# A minibinder against an alphaproteobacterial molybdopterin-dependent oxidoreductase

The target is a molybdopterin-dependent oxidoreductase from Alphaproteobacteria, or possibly one domain of it.

Target sequence: MRRLMQAAALLTLLGAAPSLAQDISVSGQVERPSTLSVDALRALPAVTLDVAHLTSRGMQRATYTGAQLWAVVGAAGLVEPTGRERLQRVVMAQGRDGYAVALAIGELHPDFAGKQVLVAYAQDGQALPALRLIVPGDLHAGRNVRDLVSIEVR

Starting binder: SLSPEQLQAQMELNHRKYQRAMNNGKSPEEYDKKIQEYLEQYQEKAGPAAEAWLADSDTLRKAMRRGQ

Predicted structure:
């Protein structure tokens, strides 16, 4: 009871969300800081990408589906959404274990040939057990973030 | 034989070709095979430096966690 109840009680009190608490916080220089559920992310336009990165085992290729990070930040409302200063902003994406990467707004922005960086909730047609940041086009996967929990605009 | 730096450069070149093939709806198989061949040679020559250069998010996350 205690072992099962602590995990189950949290899930039961929240309506037993089977997605293992995949909420993501969006914070920092945004007009509407919030916590988004996976369902809220699925309500944003879905993008599916084939990505491939070099690893010690060779090229690893997968198809990811998610919301663009640009859309996630846009839904929160960038402070100063036009003008030169928006291009000075950096998005910090952080996983549950503290691993974090930085992405400049300009490398996300579609008007500046930005990468379609995803907050991914599915891989190869299967739901992911936790959100993942996927940065397409890089040689190495080091800017991909497992168990993504936080997006902070700086 | 190619140096470790030349092997890195070949893998970078073939990754760009791989990406271009995917973006154009073409098979990247030719470039995948070249990358695998250069990767094997690189890992034989570079040892621990190969692990550092080839770090992916999982490998890098484990290293940062141990260092913290």
């Amino acid at each position: 009871m205690r072992r099962l109840m602590q995990a189950a009680a949290l899930l039961t009190l929240l309506g037993a969300a089977p997605s293992l608490a995949q909420d993501i916080s969006v914070s920092g220089q945004v007009e509407r800081p919030s916590t988004l559920s996976v369902d809220a992310l699925r309500a944003l336009p879905a993008v599916t990408l084939d990505v491939a990165h070099l690893t010690s085992r060779g090229m690893q290729r997968a198809t990811y589906t998610g919301a663009q990070l640009w859309a996630v930040v846009g839904a929160a409302g960038l402070v100063e959404p036009t003008g030169r200063e928006r291009l000075q902003r950096v998005v910090m994406a952080q996983g549950r274990d503290g691993y974090a990467v930085a992405l400049a707004i300009g490398e996300l922005h579609p008007d500046f040939a930005g990468k379609q960086v995803l907050v991914a909730y599915a891989q190869d047609g299967q739901a992911l057990p936790a959100l993942r940041l996927i940065v397409p086009g890089d040689l190495h996967a080091g800017r991909n973030v497992r168990d993504l929990v936080s997006i902070e605009v700086r | 034989s190619l140096s470790p730096e030349q092997l890195q450069a070949q893998m970078e070149l073939n990754h760009r070709k791989y990406q271009r093939a995917m973006n154009n709806g073409k098979s990247p198989e030719e470039y995948d095979k070249k990358i695998q061949e250069y990767l094997e040679q690189y890992q034989e020559k570079a040892g621990p430096a190969a692990e550092a250069w080839l770090a992916d998010s999982d490998t890098l996350r484990k290293a940062m966690r141990r260092g913290q």

All structures and binding outcomes described here come from computational prediction rather than measurement.

## Helix 1 beside target M59 and L139

Binder H15, in helix 1, hydrogen-bonds to the backbone of target A52 and D138 and rests against M59 and L139. What does the replacement H15M do?

The predicted stability of the complex is about the same, so the starting design remains the running best. Methionine gives up the hydrogen bonds, keeps target M59 and L139, and adds H53. Elsewhere, binder R65 stops packing against target D97. The added nonpolar contact may offset the lost bonds.

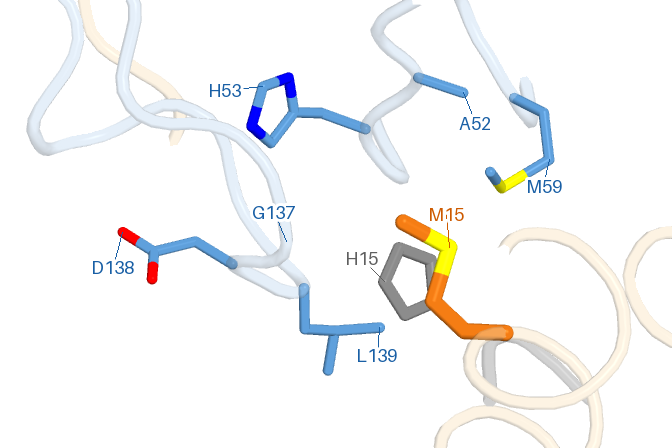
H15M, with the old side chain in gray, the new one in orange, and target A52, H53, M59, G137, D138 and L139 in blue. These views use one predicted model apiece and draw its polar contacts as dashes; the text follows the consensus of the predictions, so the two can differ.

What if the same histidine, bonded to the target backbone and lying against M59 and L139, undergoes H15Q instead?

This design is predicted to destabilize the complex and is set aside. Glutamine still meets target M59 and L139 but makes neither backbone bond. Binder E12 gains contact with target L139, while binder R65 loses its packing with target D97. Glutamine seems to surrender histidine's bonds without offering methionine's nonpolar surface in return.

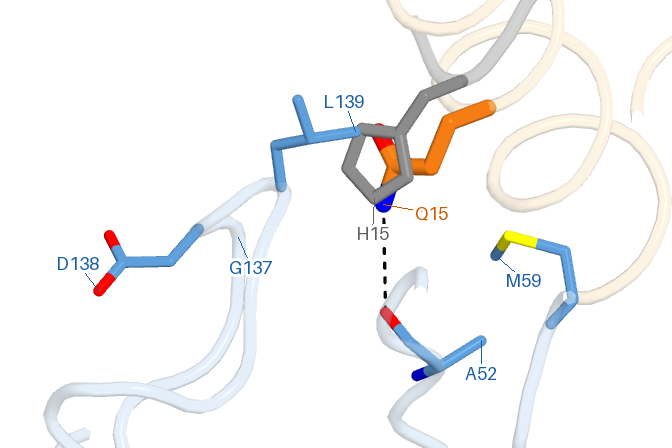
H15Q among target A52, M59, G137, D138 and L139.

## Polar contacts with target S56 and R146

In helix 2, binder Q43 hydrogen-bonds to the backbone of target S56. How does Q43N fare?

It leaves predicted stability essentially unchanged and is not kept. Asparagine, shorter by one carbon, loses the bond and only grazes S56. Binder S57 now meets target Y99, and binder R61 takes over from R65 in packing against target D97. The hydrogen bond appears dispensable, or these shifts make up for it.

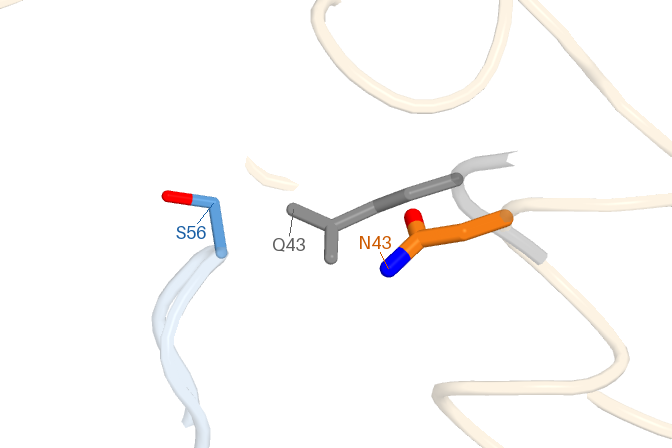
Q43N beside target S56.

Binder D58, in helix 4, forms a salt bridge with target R146. What follows from D58H?

The complex is predicted to be about as stable as before, and the running best stands. Histidine makes only faint contact with R146, and binder R65 no longer lies against target D97. The salt bridge probably contributes little, as is common where water competes for both charges.

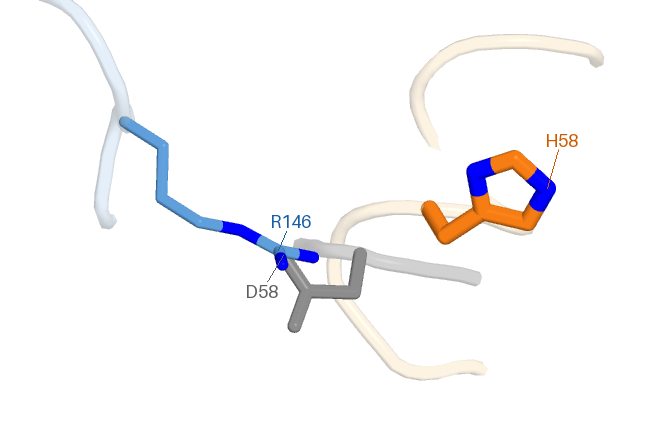
D58H beside target R146.

## Around target L54 and H140

Binder M11, in helix 1, sits against target L54. What is the effect of M11Q?

The replacement is predicted to destabilize the complex greatly and is dropped. The binder can no longer be placed reliably on the target, so its new contacts are unknown. Glutamine is close to methionine in size, which suggests that the trouble lies in putting a polar amide against a leucine.

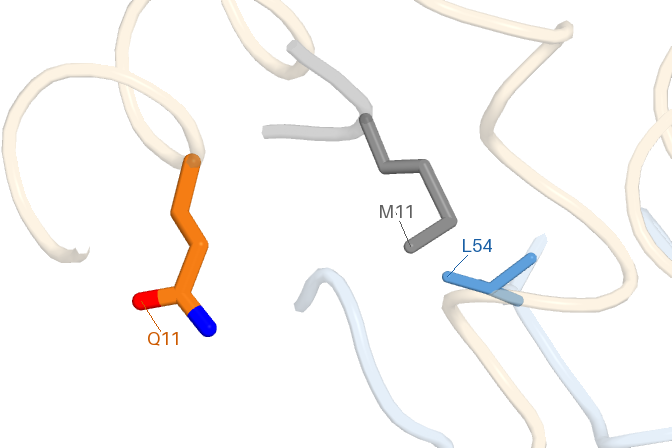
M11Q laid onto the earlier design's pose, with target L54.

The binder's own L54, in helix 3, contacts target L54 and S56. How does the complex respond to L54E?

A large destabilization is predicted, so leucine stays. Again, no trustworthy arrangement of the two chains emerges. Burying a carboxylate beside target L54 would mean stripping away its water with little in return, a likely cause of the loss.

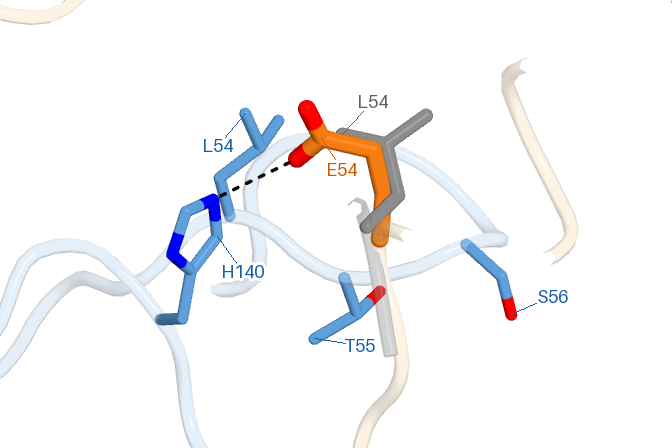
Binder L54E with target L54, T55, S56 and H140.

Binder A55, in the loop after helix 3, just brushes target H140. What does A55V bring?

Predicted stability hardly moves, and the replacement is not carried forward. Valine skims target H140, A141 and G142. Binder S57 gains contact with target Y99, and packing against target D97 passes from binder R65 to R61. The larger side chain apparently finds no pocket to fill.

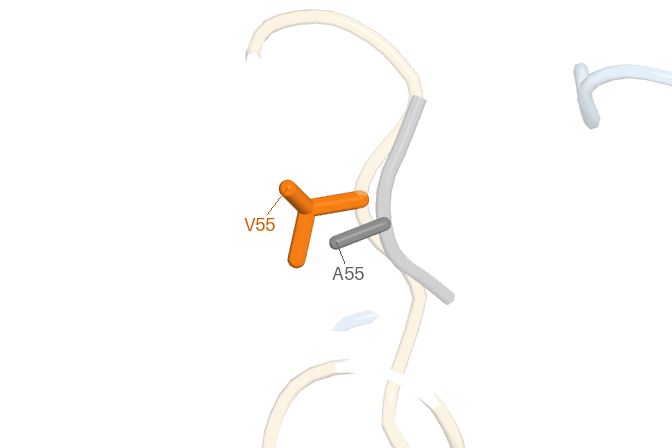
A55V, with no target residue near enough to be drawn.

## The target's D50–R61 stretch and the surface near Y99

Binder Q36, in helix 2, lightly touches target R57 and G58. What happens with Q36P?

This design is predicted to destabilize the complex severely and is discarded. Proline makes no lasting contact with the target. Target R61 loses binder M22 and gains a salt bridge with binder D32, while binder L54 picks up target T55. Proline lacks the backbone NH needed for helical hydrogen bonding, so a distorted helix 2 is a likelier cause than the loss of glutamine's slight contacts.

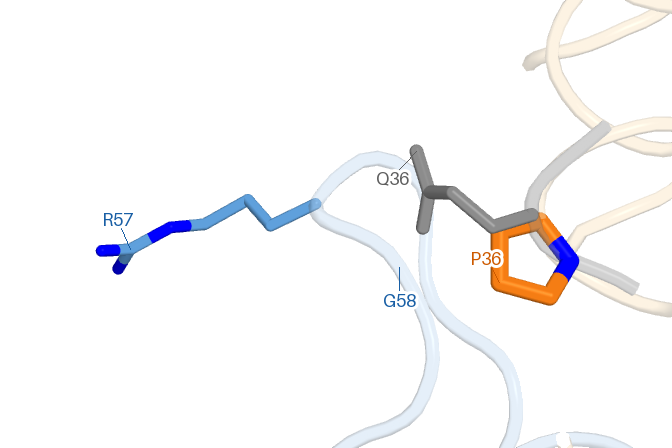
Q36P near target R57 and G58.

At the start of helix 4, binder S57 grazes target A141, G142 and N144. How does S57G turn out?

It is predicted to stabilize the complex, and this design becomes the running best. Glycine makes only light contact with target Y99, A141 and G142, so the contacts do not explain the gain. Removing the side chain may let the helix settle more comfortably against the target loop.

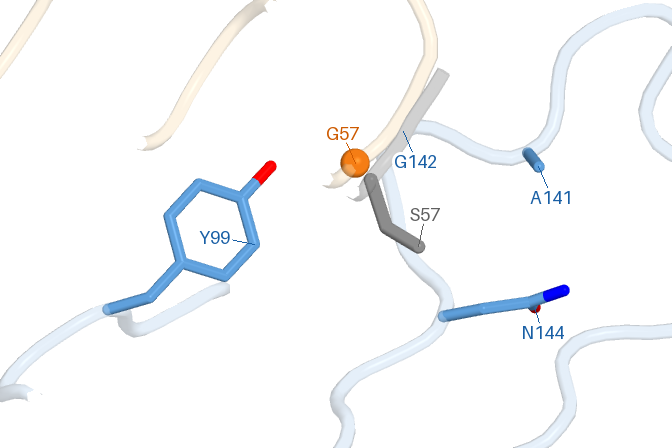
S57G with target Y99, A141, G142 and N144.

In the running best, which now carries S57G, binder M22 of helix 1 lies across target D50, V51, A52 and R61. What does M22W do?

The prediction is a destabilized complex, so methionine is retained. Tryptophan covers the same target residues, and hydrogen bonds even appear from binder Y18 to target R61 and from binder Q19 to the backbone of target D50. These contacts do not account for the loss, though the rigid ring may fit the strands less well than a flexible chain.

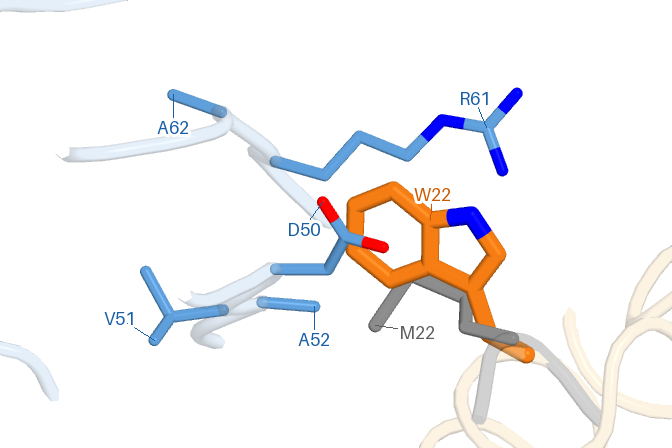
M22W with target D50, V51, A52, R61 and A62.

Binder L60, in helix 4, rests on target Y99 and G142. What comes of L60Q?

The design is predicted to be roughly as stable as the running best and is not adopted. Glutamine lies against target R146 instead. Binder R61 loses its salt bridge to target D97, and binder M22 loses its contact with target A52. Helix 4 seems able to trade one set of contacts for another at little cost.

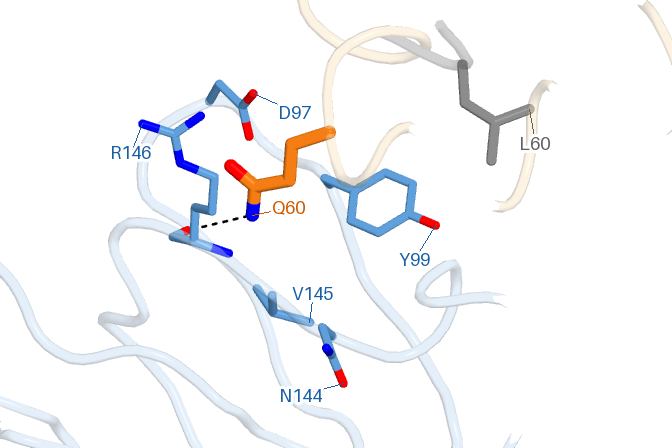
L60Q, with the old binder laid onto the new pose, near target D97, Y99, N144, V145 and R146.

Binder L39, in helix 2, makes glancing contacts along target L54 to G58. What is the result of L39M?

The replacement is predicted to destabilize the complex strongly and is rejected. Methionine presses against target G58, but binder Q43 loses its bond to the backbone of target S56. Target R146 also loses its salt bridge with binder D58 and its packing with binder R61. Since the Q43 and D58 interactions seemed expendable individually, the likelier problem is a broader shift, with branched leucine needed to seat the helices.

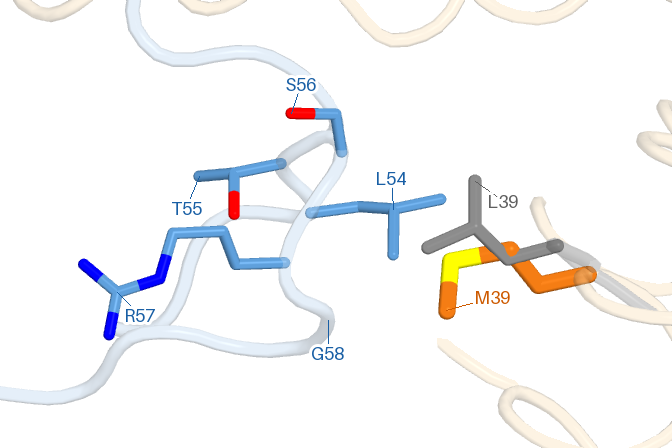
L39M along target L54, T55, S56, R57 and G58.

## Helix 1 and the target loop at G137

In the running best, binder Q19 of helix 1 only skims target A52 and G137. How does Q19L fare?

Leucine is predicted to stabilize the complex, and Q19L joins S57G in the running best. The new side chain sits more closely against target G137. Glycine leaves its backbone accessible, and a nonpolar group may cover it well. Leucine's preference for helices could also help.

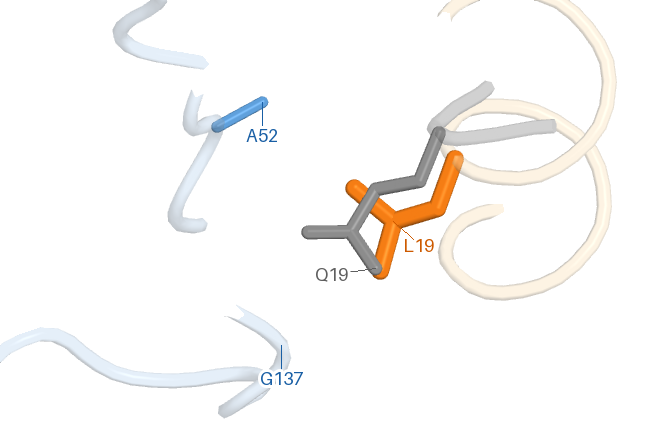
Q19L with target A52 and G137.

Binder H15 now hydrogen-bonds to the backbone of target A52 and contacts M59 and L139. What does H15F do in this setting?

The complex is predicted to be stabilized, and H15F is carried forward with the earlier replacements. Phenylalanine forgoes the hydrogen bond but lies against target H53, M59, G137, D138 and L139, while binder E12 also reaches L139. Broad nonpolar coverage seems worth more here than the bond, consistent with methionine matching histidine and glutamine falling short.

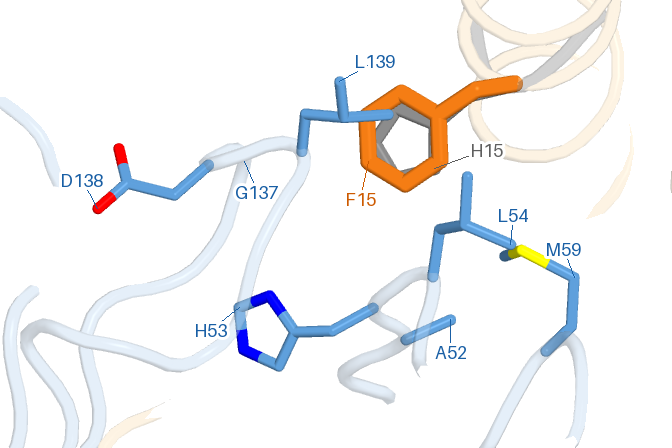
H15F among target A52, H53, L54, M59, G137, D138 and L139.

Binder K17, also in helix 1, has no persistent contact with the target. What is the effect of K17L?

No appreciable change in stability is predicted, and lysine stays. Leucine does not engage the target either. The position probably points away from the interface, where added nonpolar surface has no target partner.

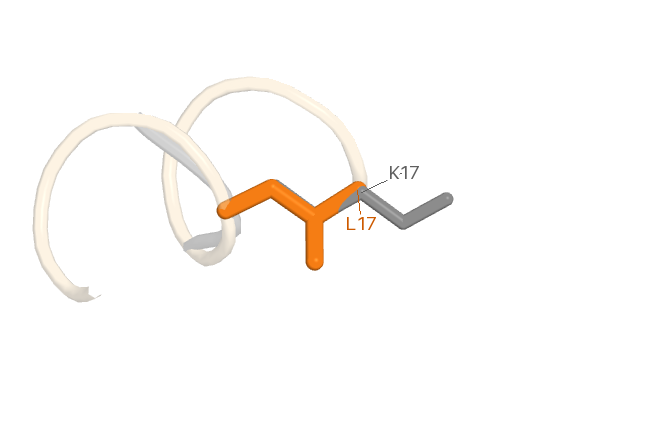
K17L, with no target residue close enough to be shown.

## The surface formed by target L54, M59 and L139

Binder L39 still lies loosely along target L54 to G58. What happens with L39Y?

Tyrosine is predicted to destabilize the complex, leaving the running best as it is. It holds no consistent target contact, and the bond from binder Q43 to the backbone of target S56 disappears. Binder I35 gains contact with target L54, as does binder D56 with target A141. As with methionine, a different shape at this position appears to disturb how the binder sits.

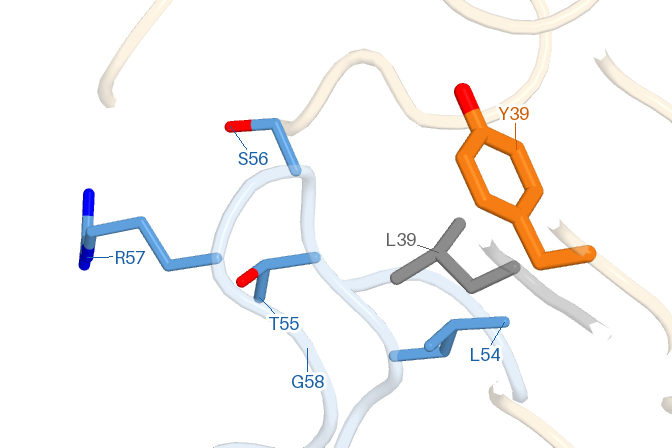
L39Y with target L54, T55, S56, R57 and G58.

Binder W53, in helix 3, nestles against target L54, L139 and H140, and its backbone hydrogen-bonds to H140. How does W53D turn out?

It is predicted to destabilize the complex by a wide margin and is not kept. The backbone bond survives, but all the ring's packing is gone. Binder F15 also loses target H53, while binder I35 gains target L54. A short, charged aspartate probably leaves a gap in a nonpolar cluster that the backbone bond cannot make up for.

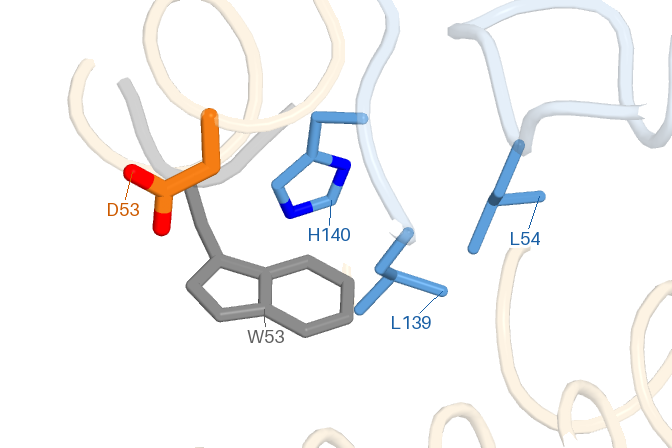
W53D with target L54, L139 and H140.

Binder F15 spans target H53, M59, G137, D138 and L139. What does F15M do?

Compared with the running best, this design is predicted to destabilize the complex, so phenylalanine remains. Methionine keeps target H53, M59 and L139 but lets go of G137 and D138. It was an even trade for histidine, yet it apparently covers too little of the loop to equal phenylalanine.

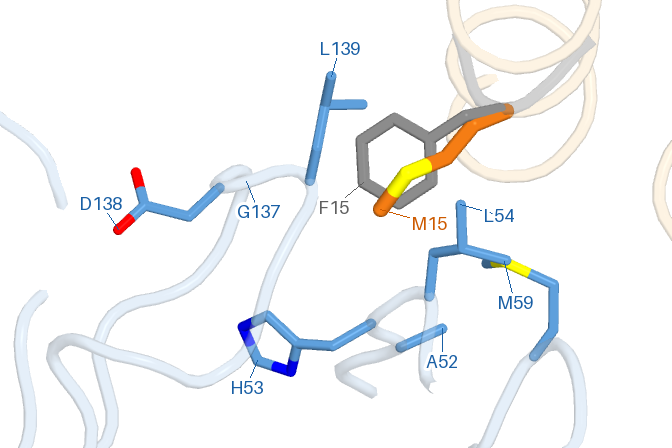
F15M among target A52, H53, L54, M59, G137, D138 and L139.

## The whole interface

The best design overall carries S57G, Q19L and H15F. Its interface is modelled with confidence, and its complex is predicted to be far more stable than the starting one.

Final binder: SLSPEQLQAQMELNFRKYLRAMNNGKSPEEYDKKIQEYLEQYQEKAGPAAEAWLADGDTLRKAMRRGQ

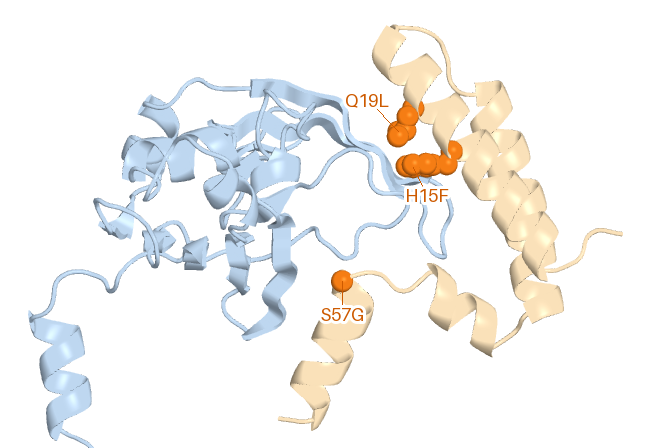
The final complex, with the target in pale blue, the binder in pale orange, and side chains that differ from the start as orange spheres.

The predictions favor a binder that covers target L54, M59 and L139 with nonpolar side chains. Binder M11, W53 and L54 all meet target L54, and the polar or charged replacement tried at each is very costly. At binder position 15, phenylalanine does better than histidine or methionine, and glutamine does worst. Leucine is preferred to glutamine at 19, although its contact with target G137 is not prominent in the final model.

Shape matters too. The predictions favor glycine over serine at binder position 57, methionine over tryptophan at 22, and leucine over methionine or tyrosine at 39. Helix 4 meets target D97, Y99 and R146 through binder D58, L60, R61 and M64. Binder positions 58 and 60 tolerate the replacements tried, as do 17, 43 and 55, while 61 and 64 are untested.

The changes to avoid, by these predictions, are polar or charged groups against target L54, proline within helix 2, and the assumption that a lightly touching residue such as binder L39 is free to vary.